The target was a serine protease from Roseobacteraceae: MLNGLRAEAGLAPLSASSALEKAARRHARDMARRGFFAHSGSDGSDVMDRARRAGYRPCQIAENIAKGQRSVEEVVADWMTSPGHRRNMLNDGVRDYGMVRGDGNVWVLVLGRDGC

The starting antibody Fv had these heavy (HC) and light (LC) chains, each numbered sequentially: VH: EVQLQESGPSLVKPSQTLSLTCSVTGDSFKVDDYSWIRKFPGNKLEYMGYILYNGDTGYHPSLKSRISITRDTSKNQYYLQLNSVTTEDTATYYCASHSEPVWGAGTTVTVSS VL: DIVLTQSPATLSVTPGDSVSLSCRASQSIGKYLHWYQQKSHESPRLLIKYAYLRVSGIPSRFSGSGSGTDFTLSINSVETEDFGMYFCQQAKTDISTFGGGTKLEIK

Predicted starting complex, target first:
Amino acid sequence: MLNGLRAEAGLAPLSASSALEKAARRHARDMARRGFFAHSGSDGSDVMDRARRAGYRPCQIAENIAKGQRSVEEVVADWMTSPGHRRNMLNDGVRDYGMVRGDGNVWVLVLGRDGC
Amino acid sequence: EVQLQESGPSLVKPSQTLSLTCSVTGDSFKVDDYSWIRKFPGNKLEYMGYILYNGDTGYHPSLKSRISITRDTSKNQYYLQLNSVTTEDTATYYCASHSEPVWGAGTTVTVSS
Amino acid sequence: DIVLTQSPATLSVTPGDSVSLSCRASQSIGKYLHWYQQKSHESPRLLIKYAYLRVSGIPSRFSGSGSGTDFTLSINSVETEDFGMYFCQQAKTDISTFGGGTKLEIK
Repeated sequence: MLNGLRAEAGLAPLSASSALEKAARRHARDMARRGFFAHSGSDGSDVMDRARRAGYRPCQIAENIAKGQRSVEEVVADWMTSPGHRRNMLNDGVRDYGMVRGDGNVWVLVLGRDGC
Repeated sequence: EVQLQESGPSLVKPSQTLSLTCSVTGDSFKVDDYSWIRKFPGNKLEYMGYILYNGDTGYHPSLKSRISITRDTSKNQYYLQLNSVTTEDTATYYCASHSEPVWGAGTTVTVSS
Repeated sequence: DIVLTQSPATLSVTPGDSVSLSCRASQSIGKYLHWYQQKSHESPRLLIKYAYLRVSGIPSRFSGSGSGTDFTLSINSVETEDFGMYFCQQAKTDISTFGGGTKLEIK
């Protein structure tokens, strides 16, 4: 679905990254367990920090979060109809992604590029 | 549980600045984006502009020269300023969150001398 | 620049009737189309997002379809609480636009 939308915009497909998925999963778990909703982790980390801790070497990083959507179709649609979230999904500088649905329907998408 | 409430004057004179406040209560998430929309007499809706969670704004081209959307995240409030109003700015003004979405109840502003 | 044209402007029906409301975009907007209901003295209520996704809590008699430029909101067996204004909104662009509305009224 994400790569289909990127293809319609003339962009290269993204590769799934186990490191970015791990970063996304840890943040989703943090938000669900601690009852907050923010890009900053409960420990003050940002998405760059979390990607590095997961073994990614980001030169570019972006993050979309959402809460309450019951399907990938719904969350992607909500992000694509939001200017800032759409900008991240259609970013021409990123190559990799990791996406998770955590407990409490907390969604995290991390987009990145390593080795700049 | 998130609730939005608009507040401000119900009557503004032509050439003055219209200032409205959107107060957000309930599950206060600083990662949401907010918009201002107005409904003219005759049920025509106009999307005025938005403010993203990072503070970036976008405005309707017809309003760009006289609109400002700002916020105070510590108060969980979002603000609309519309300069140099005319009678054509008479409308019901709404704020809306992008998530869910949630709309405020709206506030009717009349521009009249 | 994307203009949304809703038709008809007014639709008079008896409760129990099934109806379809049309929204046409001046250029392709994919599926980035939302449907709202607004009853008298209330704020707009989102019914359908992304042309077809019914919002949680919206009755199943509401459904949406279409893509590109032609979109339809269907109400199967209109109930008395369904009377009011219906608006489409495109969300393909950063500054969205709304259709002119369809008034659903009792015959």

All structures and binding outcomes here were computed predictions, not measurements.

The takeaway for the first design, LC T93P, was that predicted binding deteriorated sharply. LC Thr93, in CDR-L3, had only grazed the target's Arg86, yet with proline the complex could not be modelled with confidence. Proline restricts the backbone and lacks an amide hydrogen, so it may have distorted the loop.

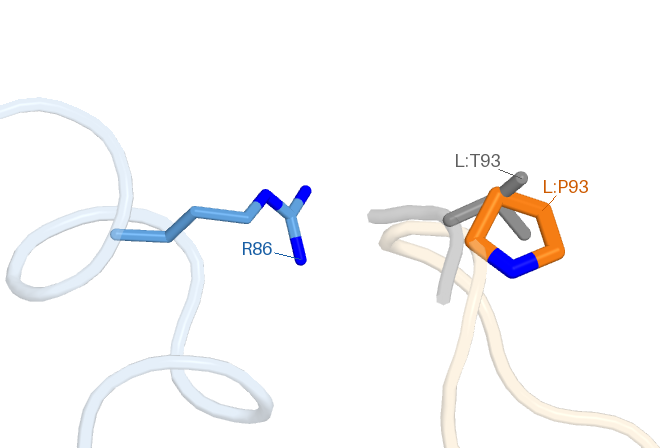
LC T93P beside Arg86, with the old side chain gray, the new one orange and target residues blue. Throughout, dashed lines are the polar contacts of just the one model drawn; the discussion ignores those that don't recur across predictions.

Once LC A91T was adopted, the antibody was predicted to bind far more loosely. Like alanine, threonine lay against the target's Thr81 and made a backbone hydrogen bond to Arg86. Nearby, LC Tyr50 gained contacts with the target's Asp78 and Thr81, while LC His34 and LC Lys49 lost packing there. A polar, β-branched residue may fit this spot poorly, though the contacts did not explain so large a drop.

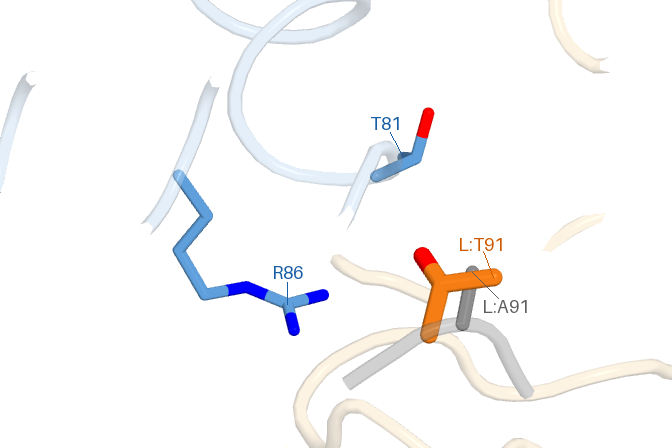
LC A91T with the target's Thr81 and Arg86.

HC S99R, in CDR-H3, outperformed the parent in the model. Serine had made no lasting contact, whereas the longer arginine reached the target's Phe37. That packing may have outweighed the loss of a hydrogen bond from HC Asp33 to the target's Ser82. This design became the parent.

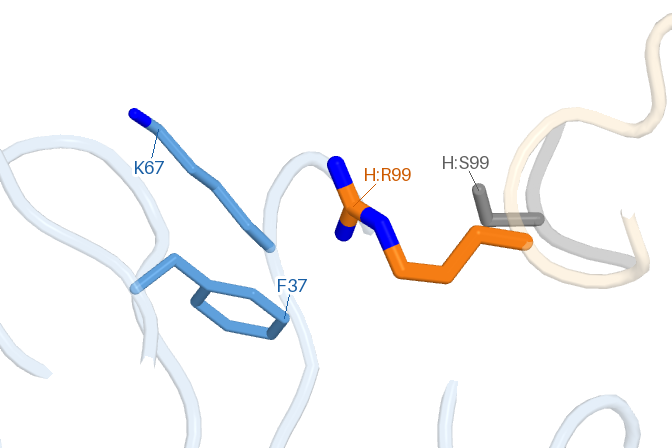
HC S99R with the target's Phe37 and Lys67.

Together, LC L53I and LC A91F seemed to hurt predicted binding. LC residue 53 shifted from the target's Glu74 to Glu73. LC Phe91 kept alanine's contacts and added the target's Met80, while LC Tyr32 lost Thr81. Several HC contacts also formed, so the setback had no obvious cause, and neither substitution was kept.

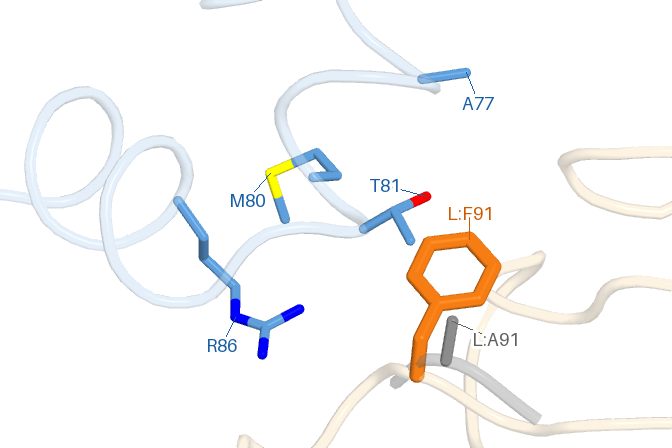
LC A91F with the target's Ala77, Met80, Thr81 and Arg86.

Pairing HC L52T with LC A91F gave better computed binding than the parent. In CDR-H2, leucine had only brushed the target's Pro83, Gly84 and Arg87, but the smaller threonine settled against Pro83 and Gly84. LC Phe91 retained the contacts with the target's Thr81 and Arg86, though LC Tyr32 again lost Thr81. HC Asp27 gained a salt bridge to the target's Lys67 and, with HC Ser28, packed against Phe37. Neither substitution could be credited alone, and both were carried forward.

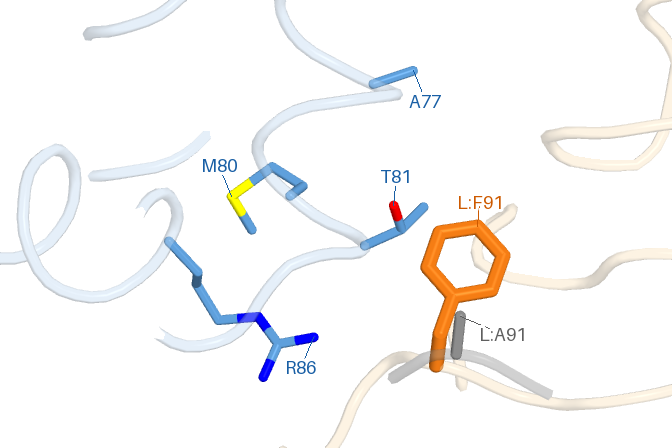
LC A91F with the target's Ala77, Met80, Thr81 and Arg86.

Our calculations indicated that HC D32S was neutral toward complex formation. Aspartate had skimmed the target's Ser82 and His85, and serine skimmed only His85. HC Asp27 lost its contacts while LC Thr93 gained a backbone hydrogen bond to the target's Arg86, perhaps an even trade. The parent stayed.

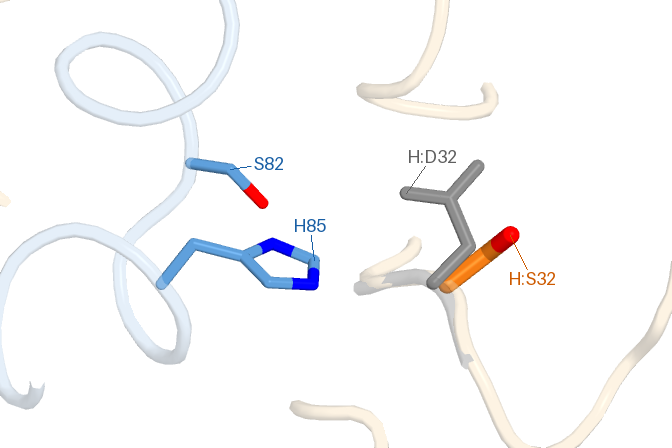
HC D32S with the target's Ser82 and His85.

With LC T93Q, predicted binding held steady. Glutamine made a backbone hydrogen bond to the target's Arg86, which threonine had only grazed, but such a bond needs no particular side chain.

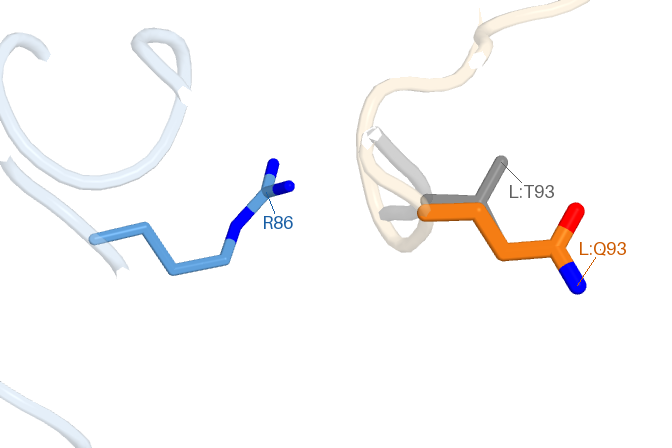
LC T93Q with the target's Arg86.

Given LC L53I alone, the antibody was expected to bind as before. Isoleucine rested on the target's Glu74 just as its isomer leucine had, although HC Asp27 slipped off Phe37.

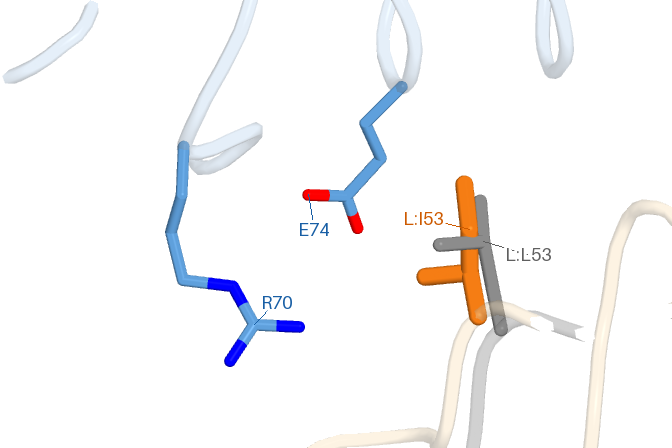
LC L53I with the target's Arg70 and Glu74.

LC K92R matched the parent in the calculations. Both side chains are long and positive, and neither made more than glancing contact with the target's Arg86.

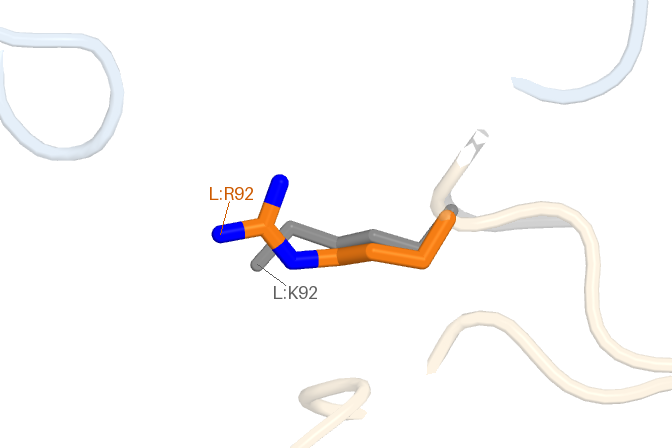
LC K92R, with no target residue close enough to draw.

The combination of HC Y53K and LC Y52I appeared to hurt modelled binding badly. HC Tyr53 had lain against the target's His39, Gly84 and His85 and hydrogen-bonded to Asn88, and lysine kept only His85. LC Ile52, lacking a hydroxyl, lost tyrosine's hydrogen bond to the target's Glu73. Either loss could have driven the result.

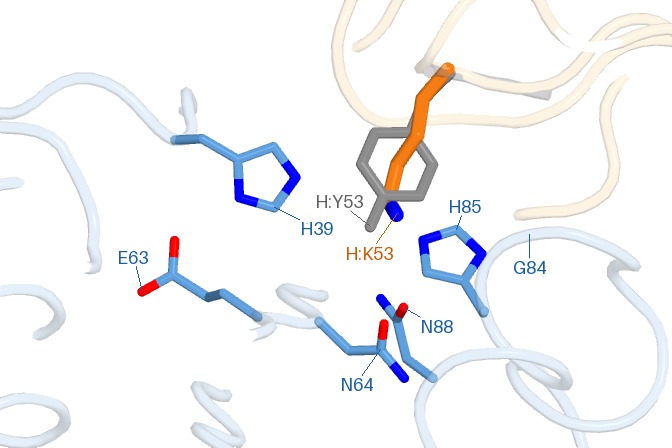
HC Y53K with the target's His39, Glu63, Asn64, Gly84, His85 and Asn88.

LC Y32L, in CDR-L1, came out better than the parent in predicted binding. Both residues packed against the target's Met80, and the only contact change was HC Asp27 leaving Phe37, which did not explain the gain. A smaller, nonpolar leucine may simply suit methionine better. This design became the parent.

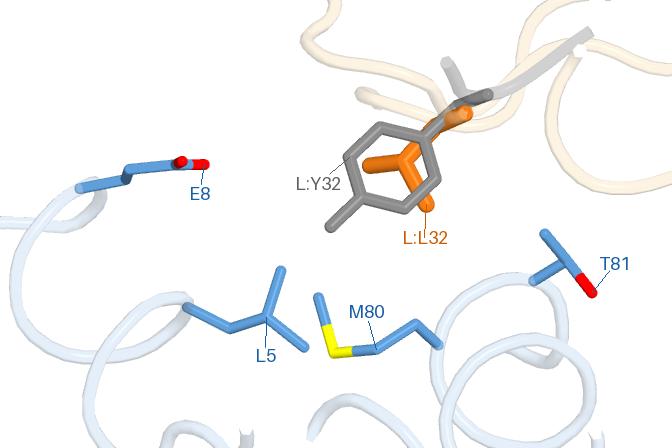
LC Y32L with the target's Leu5, Glu8, Met80 and Thr81.

Our calculations indicated that HC Y53D with LC R54G disfavored complex formation. The short aspartate gave up tyrosine's packing and hydrogen bond, only brushing the target's His39, and HC Asp27, Val31 and Thr52 each lost a contact. LC Arg54 had merely grazed the target's Arg70, and glycine made no stable contact. The missing ring was the likelier cause, but was not tested alone.

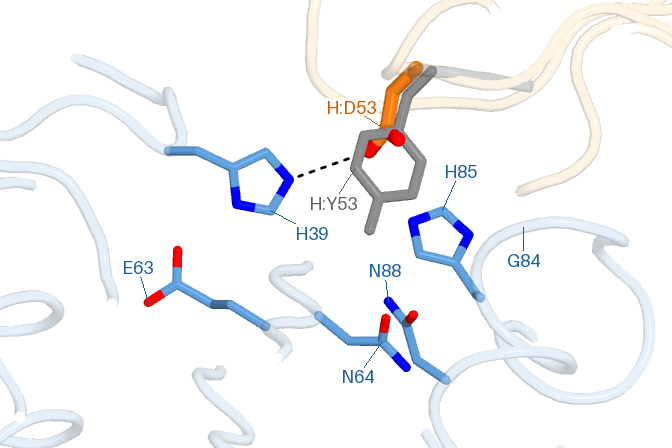
HC Y53D with the target's His39, Glu63, Asn64, Gly84, His85 and Asn88.

For HC K30P, the takeaway was that predicted binding deteriorated. Lysine's faint contact with the target's His39 disappeared, as did LC Leu53's packing on Glu74. Since lysine had offered so little, proline may instead have strained CDR-H1.

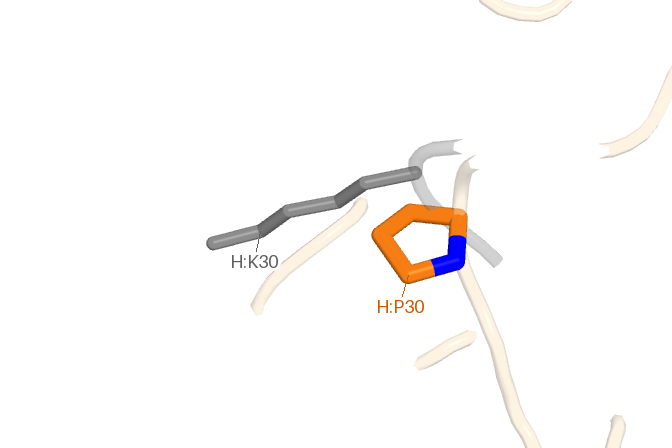
HC K30P, with no target residue close enough to draw.

With LC I29V and LC T93G in place, the antibody was predicted to bind about as tightly as the parent. LC residue 29 stayed off the interface, and LC Gly93 preserved the backbone hydrogen bond to the target's Arg86. LC Asp94 lost its salt bridge to Arg86 and LC Leu53 left the target's Glu74, at no apparent net cost.

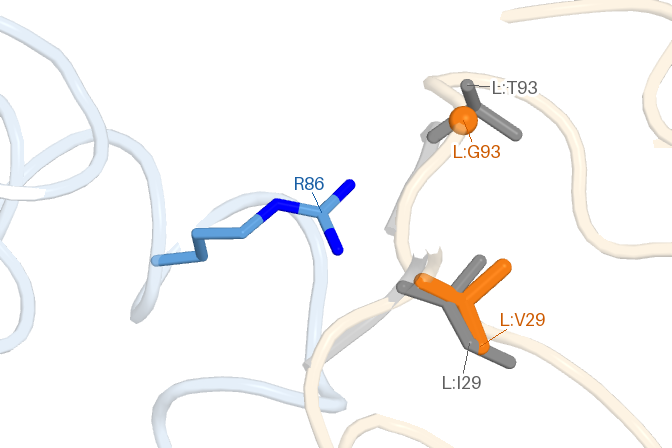
LC T93G and LC I29V with the target's Arg86.

HC V31Y underperformed the parent by a wide margin in the model. Valine had nestled among the target's Phe37, Ala38, His39 and Ile65. Tyrosine kept the backbone hydrogen bond to the target's His85 but lost Phe37 and Ile65, and HC Asp27, Ser28 and Thr52 also lost contacts. The ring was probably too large for this hollow.

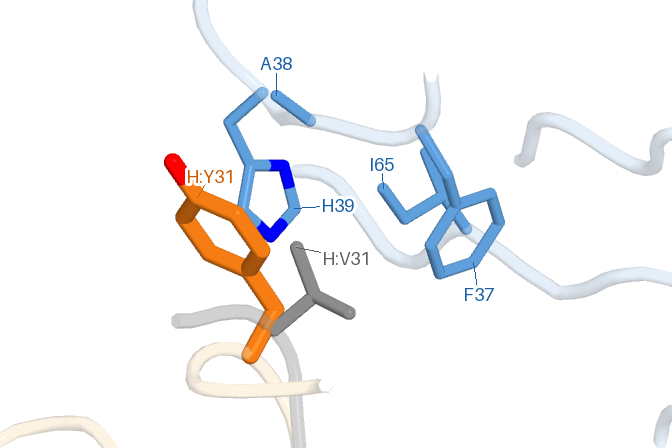
HC V31Y with the target's Phe37, Ala38, His39 and Ile65.

HC D32Y together with HC Y50F seemed not to matter for predicted binding. HC Tyr32 reached the target's Phe37, which aspartate had not, and HC Ser28 hydrogen-bonded to that residue's backbone. HC Phe50 stayed on the target's Pro83 but lost tyrosine's hydrogen bond to Arg87, while HC Asp27 and Val31 shed contacts. Gains and losses may have cancelled.

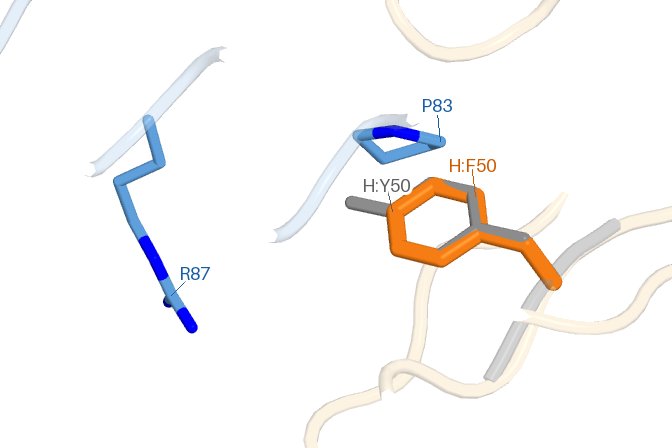
HC Y50F with the target's Pro83 and Arg87.

The reversion HC R99S was computed to be equivalent to the parent. By now arginine only skirted the target's Phe37, Lys67, Gln69 and Asp78, so serine had little to lose. Arginine's earlier benefit apparently depended on its surroundings, though it stayed in the parent.

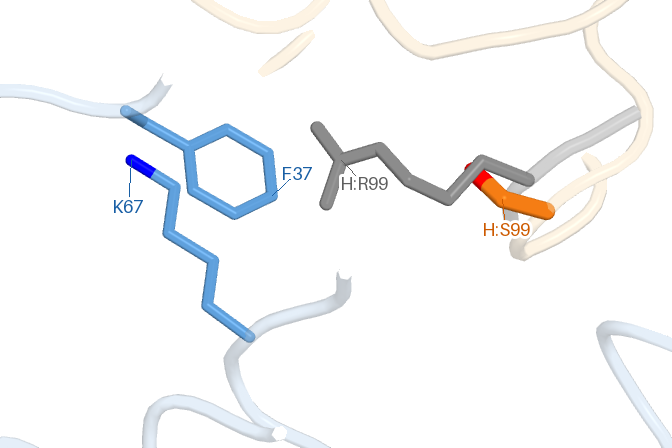
HC R99S with the target's Phe37 and Lys67.

Our calculations indicated that HC D33N strongly disfavored complex formation. Aspartate had packed against the target's Pro83 and hydrogen-bonded to Ser82 and the backbone of Gly84. Asparagine kept only the Ser82 bond, and HC Asp27, Ser28 and Val31 lost contacts, although HC Phe29 gained one. These residues begin a target helix, where exposed backbone amides probably favor a charged carboxylate over a neutral amide.

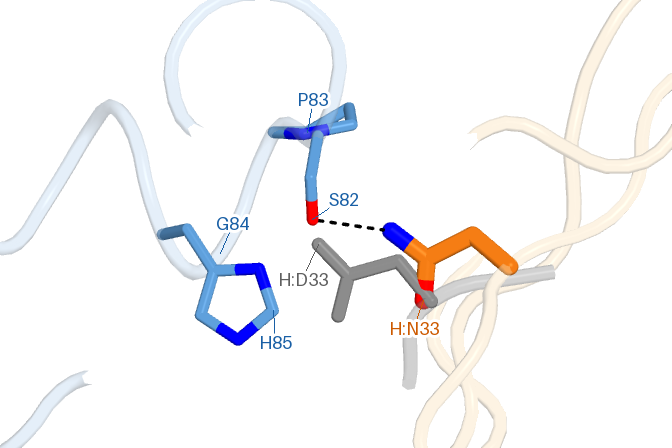
HC D33N with the target's Ser82, Pro83, Gly84 and His85.

The best design overall carried HC L52T, HC S99R, LC Y32L and LC A91F. It had a confidently modelled interface and was predicted to bind far better than the starting antibody: VH: EVQLQESGPSLVKPSQTLSLTCSVTGDSFKVDDYSWIRKFPGNKLEYMGYITYNGDTGYHPSLKSRISITRDTSKNQYYLQLNSVTTEDTATYYCASHREPVWGAGTTVTVSS VL: DIVLTQSPATLSVTPGDSVSLSCRASQSIGKLLHWYQQKSHESPRLLIKYAYLRVSGIPSRFSGSGSGTDFTLSINSVETEDFGMYFCQQFKTDISTFGGGTKLEIK

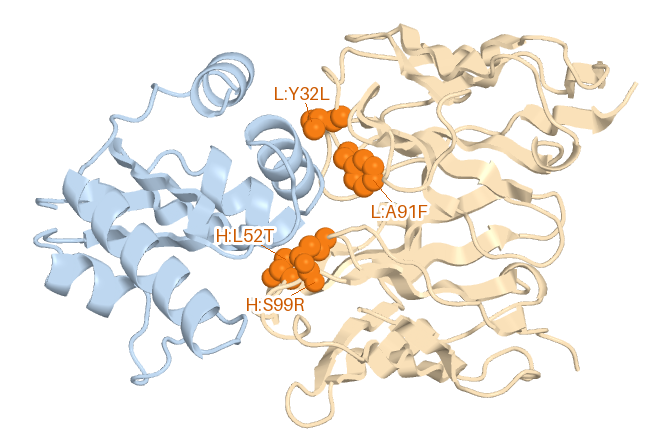
The final complex, with the target pale blue, the antibody pale orange and the changed side chains as orange spheres.

For this target, the predictions favor an interface carried by a compact hydrophobic residue at HC 31, beside the target's Phe37 and Ile65, and an aspartate at HC 33, facing Ser82 to Gly84. They also point to tyrosine at HC 53 and threonine at HC 52, though both were tested only in paired substitutions. On the light chain, they favor leucine at 32 against the target's Met80, and alanine or phenylalanine at 91 against Thr81. Complementary charges completed the modelled interface: LC Lys49 met the target's Glu74 and Asp78, HC Asp56 met Arg87, and LC Asp94 met Arg86 and Arg87.

HC 32 and 99 and LC 53, 92 and 93 left some room for variation. The predictions argue against bulk at HC 31, removing the charge at HC 33, threonine at LC 91, and proline at HC 30 or LC 93, even though those last two positions offered the target little side-chain contact.